The target is an integrase from Pseudomonadota, possibly a single domain of it.

Target sequence: MKLTARQVETAKPKEKPYKLADGGGLYLLVNPNGKRYWRLKYRSLGKEKLLAIGVYPDVSLAEARSKREDAKRTLSAGNDPSLERKN

Starting minibinder sequence: SIVEKQIALIEKILELFEKIVENGKYKLVDEAYEELDKLVDLIQEGDTKYIAKAYNLIIDLFDALKKGDKKAMRKLIKKGKKVAKKAKKAAAQ

Predicted structure:
């Protein structure tokens, strides 16, 4: 399910952390302290992995989606997006 | 139980951060994020005040890591271990 910019902007903290999915493994983690983190869940070499993309609003919805597409290209090339960031 | 699994994940994350801070094993950061993701899912099934407190300390720990603030990280690891011990004690009664 695709998020709207308004859903991201207005996501309010709850007593428990929760996830708002944008699809393709991208989600916004909303923590009880109100901080909102972009994460990308992906598979590499048969294992599920998690890429920490950044913090909303420093990283916008559009920027998070662009980083998801960059990670998909890295995976299609046979590389791990987490390892490439370290180079 | 759910609480025991939550405590185990919290302890694992704190152990990973201890290795990152004290031993320079920064490759373990990716594993710490993966364990956090599992913890978020388990918390949806229910938590206690000690689990909620430990979770918030772990989030602060990731923030301190991003800032490179090792002193804050050590303090948060110590606090997290104390809270996890309290959670264990409460669960064992």
């Amino acid at each position: 399910m695709k998020l709207t910019a308004r859903q991201v902007e207005t996501a309010k903290p709850k007593e428990k952390p929760y996830k708002l999915a944008d699809g393709g493994g991208l989600y916004l983690l909303v923590n009880p302290n109100g901080k909102r983190y972009w994460r990308l869940k992906y598979r590499s070499l048969g294992k599920e992995k998690l890429l920490a993309i950044g913090v909303y609003p420093d990283v916008s919805l559009a920027e998070a989606r662009s980083k998801r597409e960059d990670a998909k290209r890295t995976l299609s090339a046979g590389n791990d997006p987490s390892l490439e960031r370290k180079n | 139980s759910i609480v025991e699994k939550q405590i185990a994940l919290i302890e694992k994350i704190l152990e990973l951060f201890e290795k990152i801070v004290e031993n320079g094993k920064y490759k373990l950061v990716d594993e710490a994020y993966e364990e956090l993701d599992k913890l978020v899912d388990l918390i949806q099934e229910g938590d206690t005040k000690y689990i909620a407190k430990a979770y918030n300390l772990i989030i602060d720990l990731f923030d301190a890591l991003k800032k490179g603030d090792k002193k804050a990280m050590r303090k948060l690891i110590k606090k997290g271990k104390k809270v996890a011990k309290k959670a264990k004690k409460a669960a064992a009664q």

All structures and changes in binding described here are computational predictions, and none was confirmed by measurement.

The first trial, E34D in the binder's second helix, ranks far lower than the starting design, which remains the parent. E34 rests against target K49, whereas D34 instead forms a hydrogen bond to the backbone of target L50. The charge is unchanged, so the cost may come from the shorter side chain or from aspartate's poorer fit in a helix.

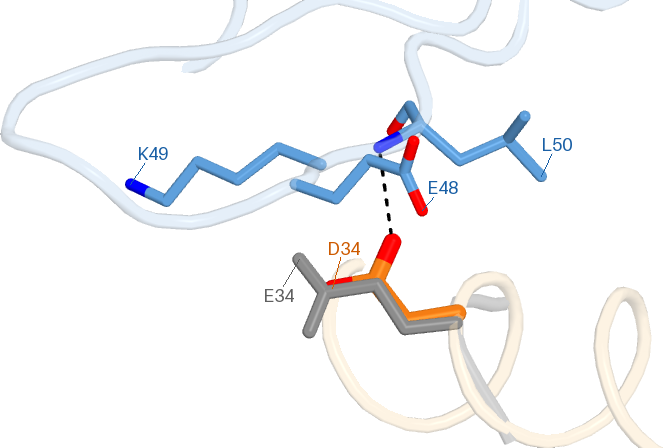
E34D beside target E48, K49 and L50, with the old side chain in gray, the new one in orange and target residues in blue. Each close-up shows one of several predicted models, with close polar atoms joined by dashes; only those that persist from model to model count as bonds in the text.

Trial 2 combines I7V with D47Y and ranks higher, becoming the new parent. Position 7, in the first helix, has no lasting target contact with either side chain. In the binder's loop, D47 touches only target K16, while Y47 lies along target E15, K16 and P17 and hydrogen-bonds to the E15 backbone. A broad ring suits proline and the hydrocarbon part of lysine, making Y47 the likelier contributor, although neither mutation is tested alone.

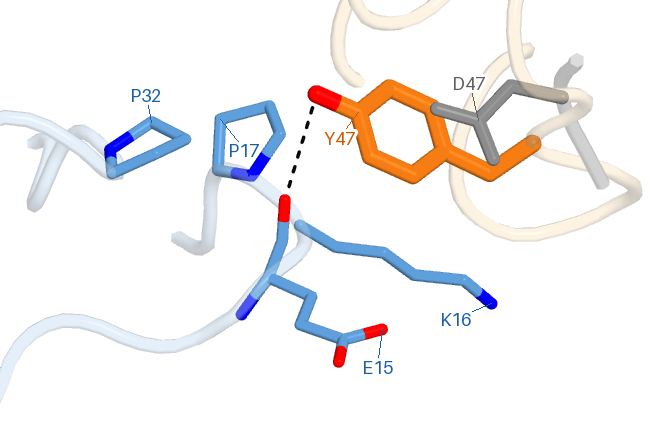
D47Y with target E15, K16, P17 and P32.

In trial 3, D30E with Y33K is computed to be strongly unfavorable, and the parent stays. Its D30 forms salt bridges with target R85 and K86, and its Y33 leans on target R39 and A52. The variant cannot be placed reliably on the target, so its contacts are unknown. Lysine may be repelled by R39, or the longer glutamate may be misaligned with its partners.

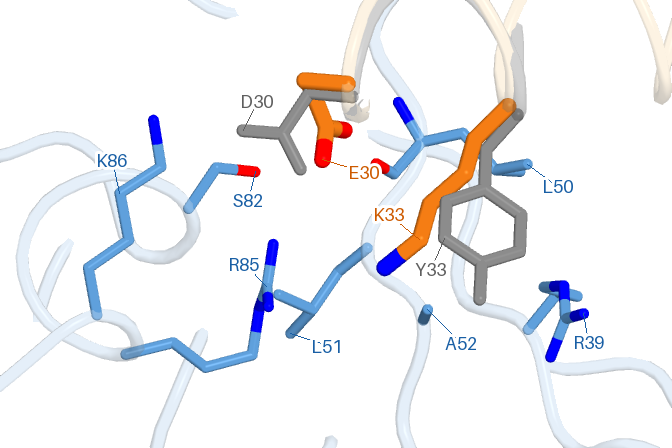
D30E and Y33K laid onto the parent's pose, near target R39, A52, R85 and K86.

Computed binding goes down sharply with Y33M and V40M in trial 4, and both are discarded. M33 keeps the tyrosine's contacts with target R39 and A52 and adds L50, while M40 meets target P17, K19 and L29, just as valine does. However, binder D41 loses its salt bridge to K19. The longer side chain at 40 could be disturbing that lysine, though M33 may share the responsibility.

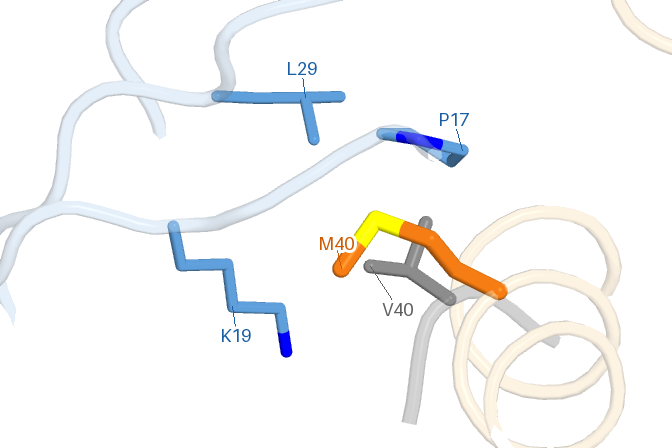
V40M with target P17, K19 and L29.

Trial 5 pairs D37W with V40K and ranks far below the parent, which is retained. Binder D37 forms salt bridges with target K19 and K41, hydrogen-bonds to target Y27 and touches L50. No dependable binding pose emerges for the variant. Tryptophan removes the negative charge from this network, and lysine puts a positive charge beside K19 in valine's largely nonpolar site, so either could be responsible.

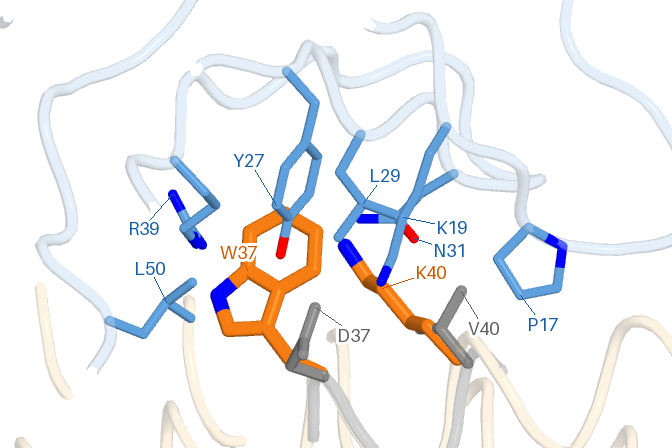
D37W and V40K laid onto the parent's pose, near target P17, K19, Y27, L29 and L50.

V29I, in trial 6, is predicted to be tolerated, with no real gain, and is not carried forward. Although binder position 29 lies in the second helix, neither valine nor isoleucine makes steady contact with the target, which probably explains why the added carbon matters so little.

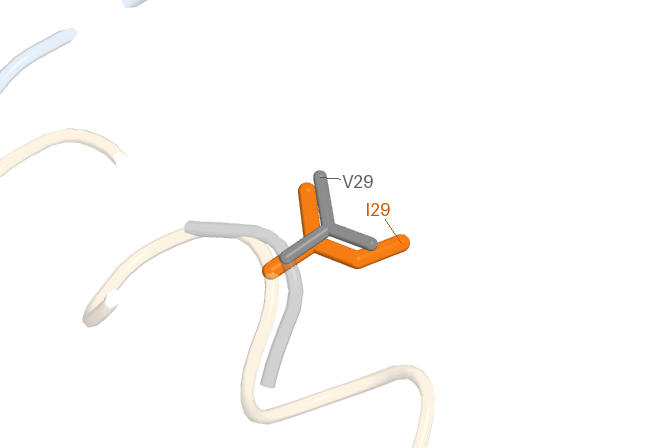
V29I, with no target residue close enough to be drawn.

Trial 7 introduces D30K and Y55F, a pair predicted to be very damaging and therefore dropped. The variant's placement is too uncertain to read contacts from. D30K reverses a charge facing target R85 and K86, presumably turning attraction into repulsion. Y55F, in the third helix, removes the hydroxyl from a residue that hydrogen-bonds to target N31. This trial cannot separate the two effects.

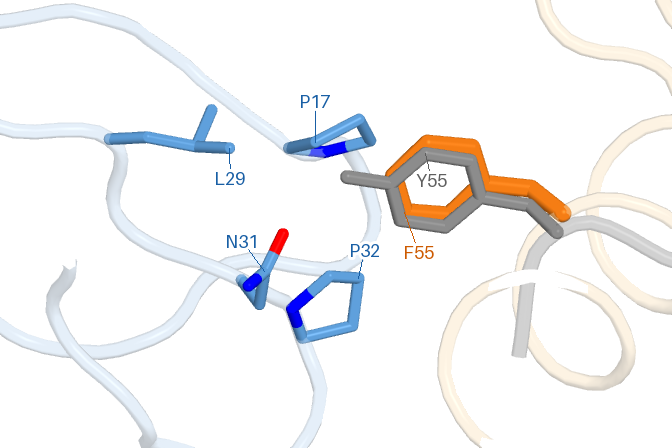
Y55F with target P17, L29, N31 and P32.

With D41S alone in trial 8, computed binding goes down steeply, so the parent stands. Binder D41 forms a salt bridge with target K19, and serine reduces this to a hydrogen bond. A neutral hydroxyl appears to be a poor substitute for a carboxylate here, even when it reaches the same partner.

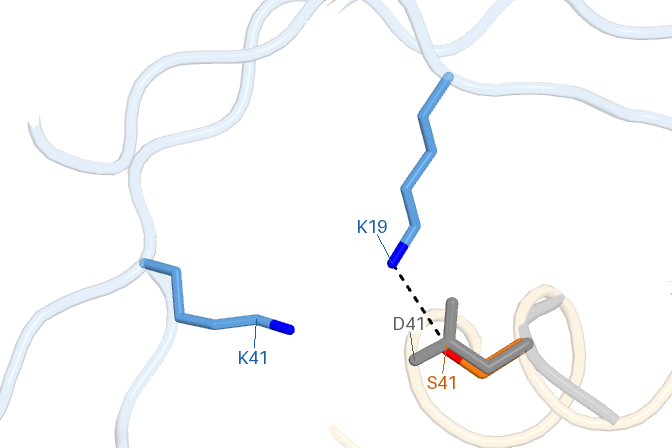
D41S with target K19 and K41.

Trial 9, L16A, ranks about level with the parent and is not adopted. Binder position 16 is in the first helix and stays clear of the target before and after. Trimming it leaves the predicted binding much as it is, though that says little about the stability of the binder's own fold.

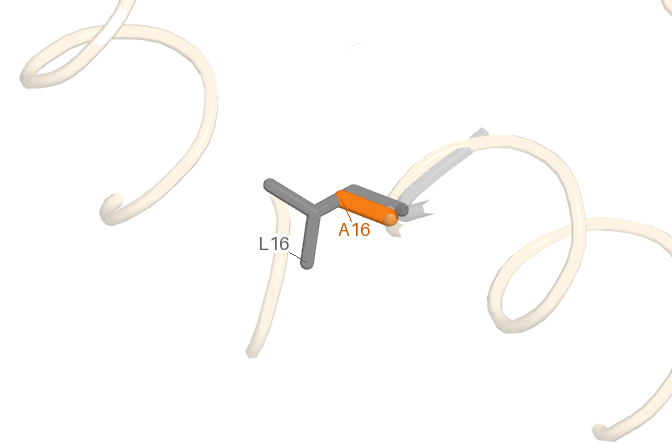
L16A, with no target residue near enough to be shown.

In trial 10, E34Q with D41N is computed to be unfavorable, and neither is kept. Both turn an acid into an amide. Q34 trades the contact with target K49 for a hydrogen bond to the backbone of target E48, and N41 holds target K19 by a hydrogen bond in place of a salt bridge. The latter echoes D41S, but the drop is smaller here, and the share of each mutation is unknown.

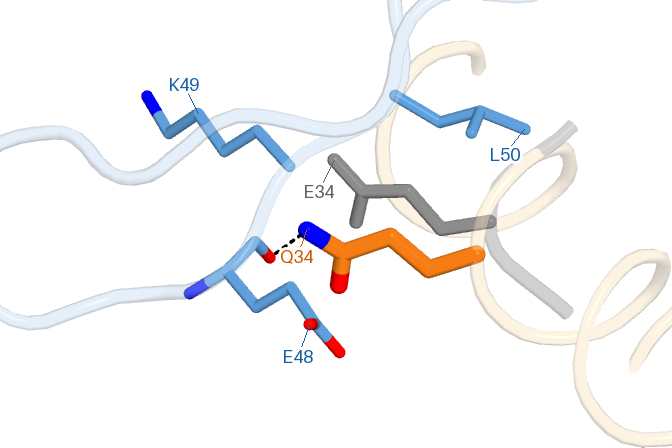
E34Q with target E48, K49 and L50.

The I43Q and D63I variant of trial 11 ranks much lower and is set aside. In the parent, I43 sits against target K16 and P17, while D63, in the third helix, forms a salt bridge with target K35 and a hydrogen bond with target Y37. The prediction settles on no trustworthy arrangement for the variant. A nonpolar contact residue becomes polar and a charged one becomes nonpolar, and either mismatch could account for the result.

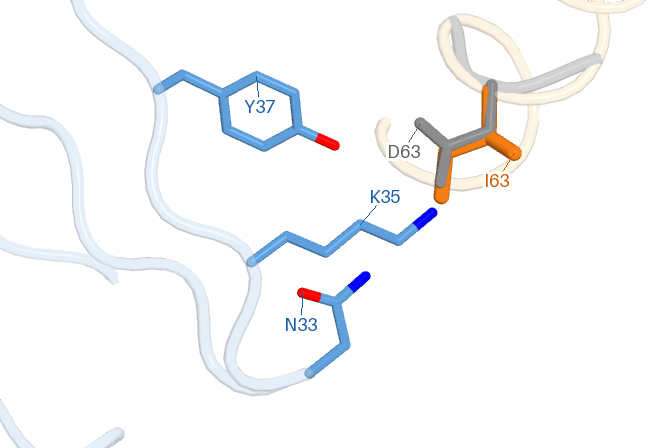
D63I laid onto the parent's pose, near target N33, K35 and Y37.

Trial 12, D41G, is predicted to be severely damaging, leaving the parent in place. Glycine loses the salt bridge to target K19 and offers no contact in return. Elsewhere, binder I59 gains contact with target Y37, but binder Y47 loses its hydrogen bond to the E15 backbone. Glycine may also loosen the helix, but the missing charge is what it shares with the serine and asparagine variants.

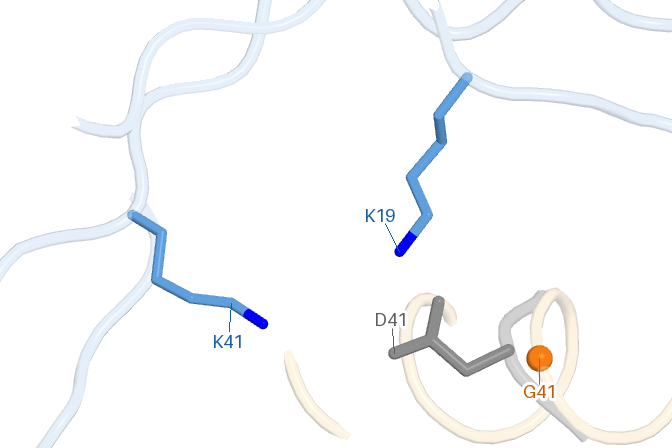
D41G with target K19 and K41.

Y55F is made by itself in trial 13, where it ranks lower and is rejected. Phenylalanine preserves the ring's contacts with target P17, N31 and P32 but loses the hydrogen bond to N31, suggesting that the hydroxyl is useful. The penalty is milder than in trial 7, which implies that D30K adds harm of its own there.

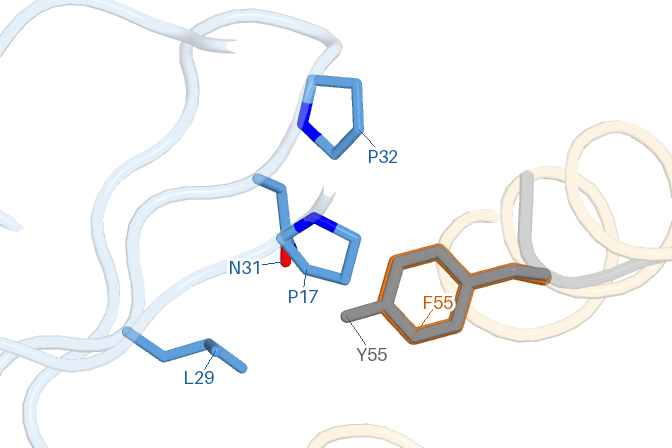
The single mutation Y55F beside target P17, L29, N31 and P32.

Trial 14 joins D37S to I59M and is computed to be highly unfavorable, so the parent is unchanged. S37 retains only a hydrogen bond to target K19, giving up the salt bridges and the contacts with target Y27 and L50. M59, in the third helix, still touches target N31 and also reaches target Y37. Binder Y33 picks up L50, but binder Y47 and D63 lose their hydrogen bonds to target E15 and Y37, respectively. Dismantling the D37 network is the likeliest cause, although it is not isolated.

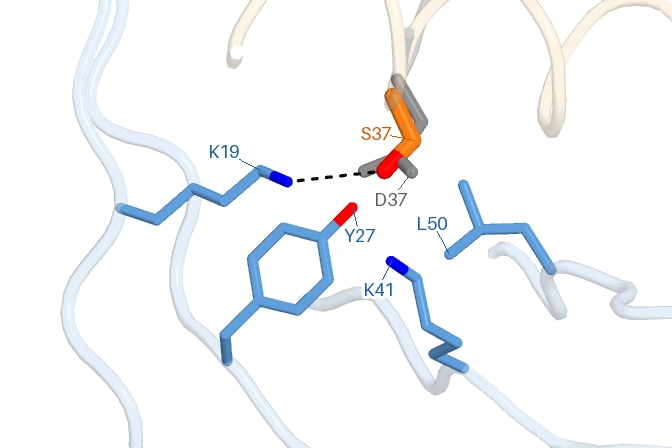
D37S with target K19, Y27, K41 and L50.

Computed binding goes up with K27Q and E34L in trial 15, and this variant becomes the parent. Binder position 27 has no steady target contact in either form. L34 lies against target E48, where glutamate lay against K49, and binder Y33 gains contact with target L50. Leucine favors helices and can cover the hydrocarbon portions of nearby side chains, which might explain why this variant fares better than those with D34 or Q34. K27Q could also help by removing positive charge near a lysine-rich target.

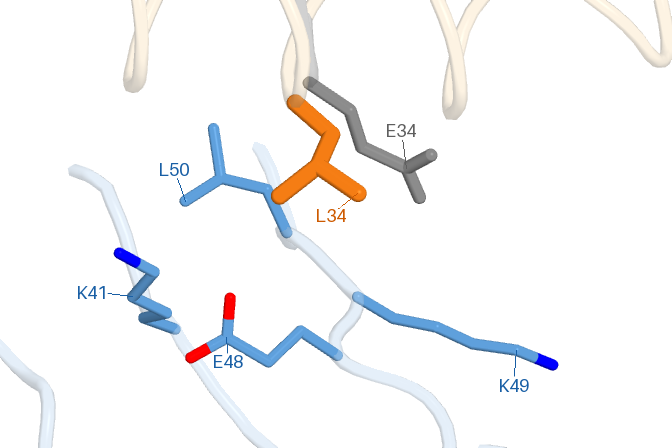
E34L with target K41, E48, K49 and L50.

In trial 16, Y33A is predicted to be advantageous and supplies the next parent. Alanine still touches target R39 but gives up L50 and A52, and binder L34 loses its contact with E48. Meanwhile, binder D30 gains contact with target L51 and hydrogen bonds to target S82 and the A52 backbone. Removing the ring seems to let this end of the helix settle more snugly. That reading is consistent with the poor showing of the variants carrying long lysine or methionine side chains here.

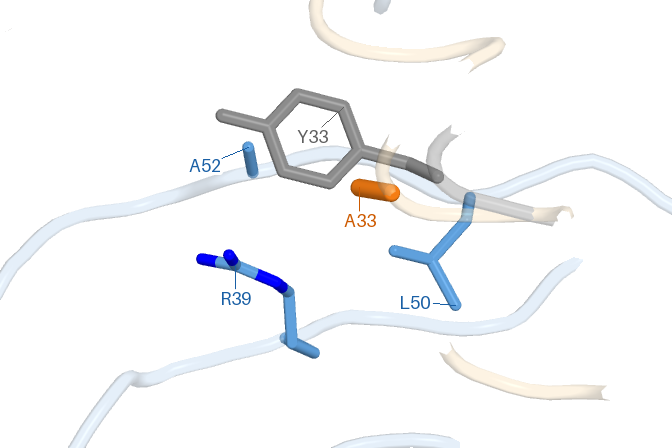
Y33A with target R39, L50 and A52.

Trial 17, N56R, is computed to be roughly neutral and is not retained. N56, in the binder's third helix, only grazes target P32, and arginine finds no lasting partner. There is apparently little to lose or gain from this swap.

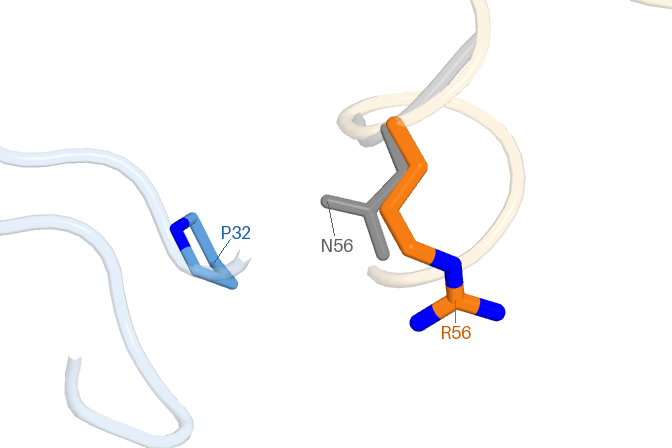
N56R near target P32.

K66R in trial 18 ranks about the same as the parent, which therefore keeps its lysine. Either side chain reaches from the third helix to form a salt bridge with target D58, and arginine also touches target V55. The shared positive charge may be what matters, since the extra contact brings no clear benefit.

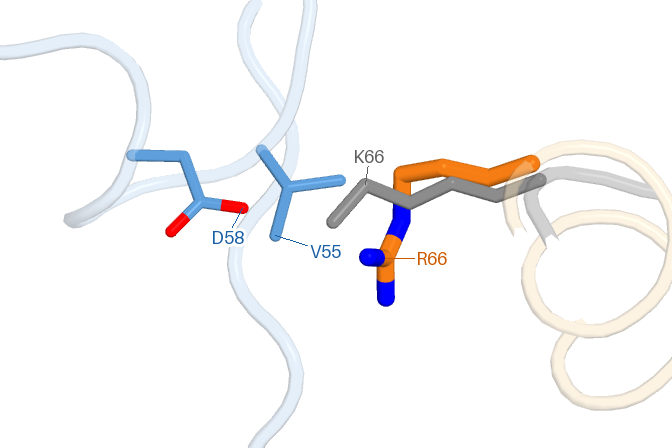
K66R with target V55 and D58.

With Q27T and D37E in trial 19, computed binding goes down substantially, and both are discarded. Binder Q27 only brushes target K86, while T27 contacts target N87. E37 keeps the salt bridges to target K19 and K41 and still touches L50, but it now rests against target Y27 without the hydrogen bond. Binder V40 also loses contact with K19. The longer acid may distort a closely fitted network, although threonine's weaker preference for helices could contribute.

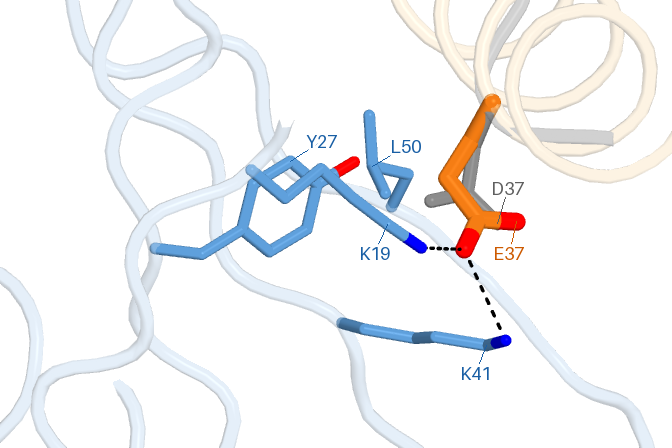
D37E with target K19, Y27, K41 and L50.

The best design is the one from trial 16, carrying I7V, K27Q, Y33A, E34L and D47Y. It ranks far higher than the starting design, and its interface is predicted with confidence.

Final sequence: SIVEKQVALIEKILELFEKIVENGKYQLVDEAALELDKLVDLIQEGYTKYIAKAYNLIIDLFDALKKGDKKAMRKLIKKGKKVAKKAKKAAAQ

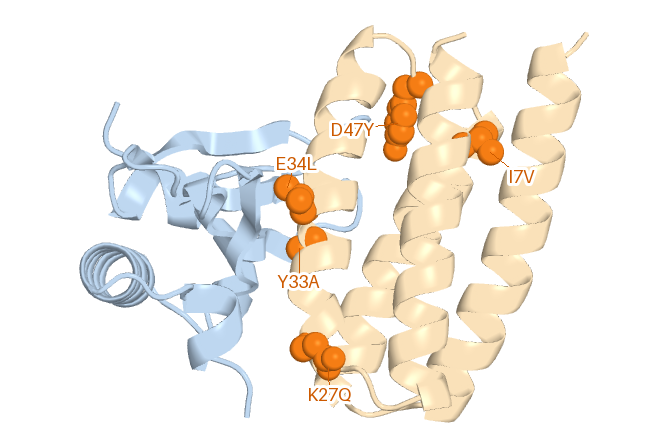
The whole final complex, with the target in pale blue, the binder in pale orange and side chains that differ from the start as orange spheres.

The predictions favor a binder whose second helix presents acids to the target's basic side chains. Binder D37 engages target K19, K41 and Y27, binder D41 also pairs with K19, and binder D30 meets target R85, S82 and the A52 backbone. The evidence for an acid is clearest at 41, where single mutations test it. At 30 and 37, every replacement, even glutamate, comes in a pair that ranks much lower, so aspartate is the safest choice.

Around these charges, the favored side chains are a small alanine at binder position 33, facing target R39, and a leucine at 34, which in the final model lies against target K49 and L50. Binder V40, I43 and Y47 supply nonpolar and aromatic surface around target P17, where binder Q44 adds backbone hydrogen bonds. On the third helix, Y55 is best left with its hydroxyl for target N31, I59 and F62 lie against target Y37, D63 pairs with target K35, and lysine or arginine at 66 pairs with target D58.

The predictions argue against neutralizing the interface acids, placing lysines opposite the target's positive charges, putting aspartate at 34, and using long side chains at 33 or 40, though several of these warnings rest on paired mutations. The swaps tried at binder positions 16, 29 and 56, which have little or no target contact, leave computed binding essentially unchanged.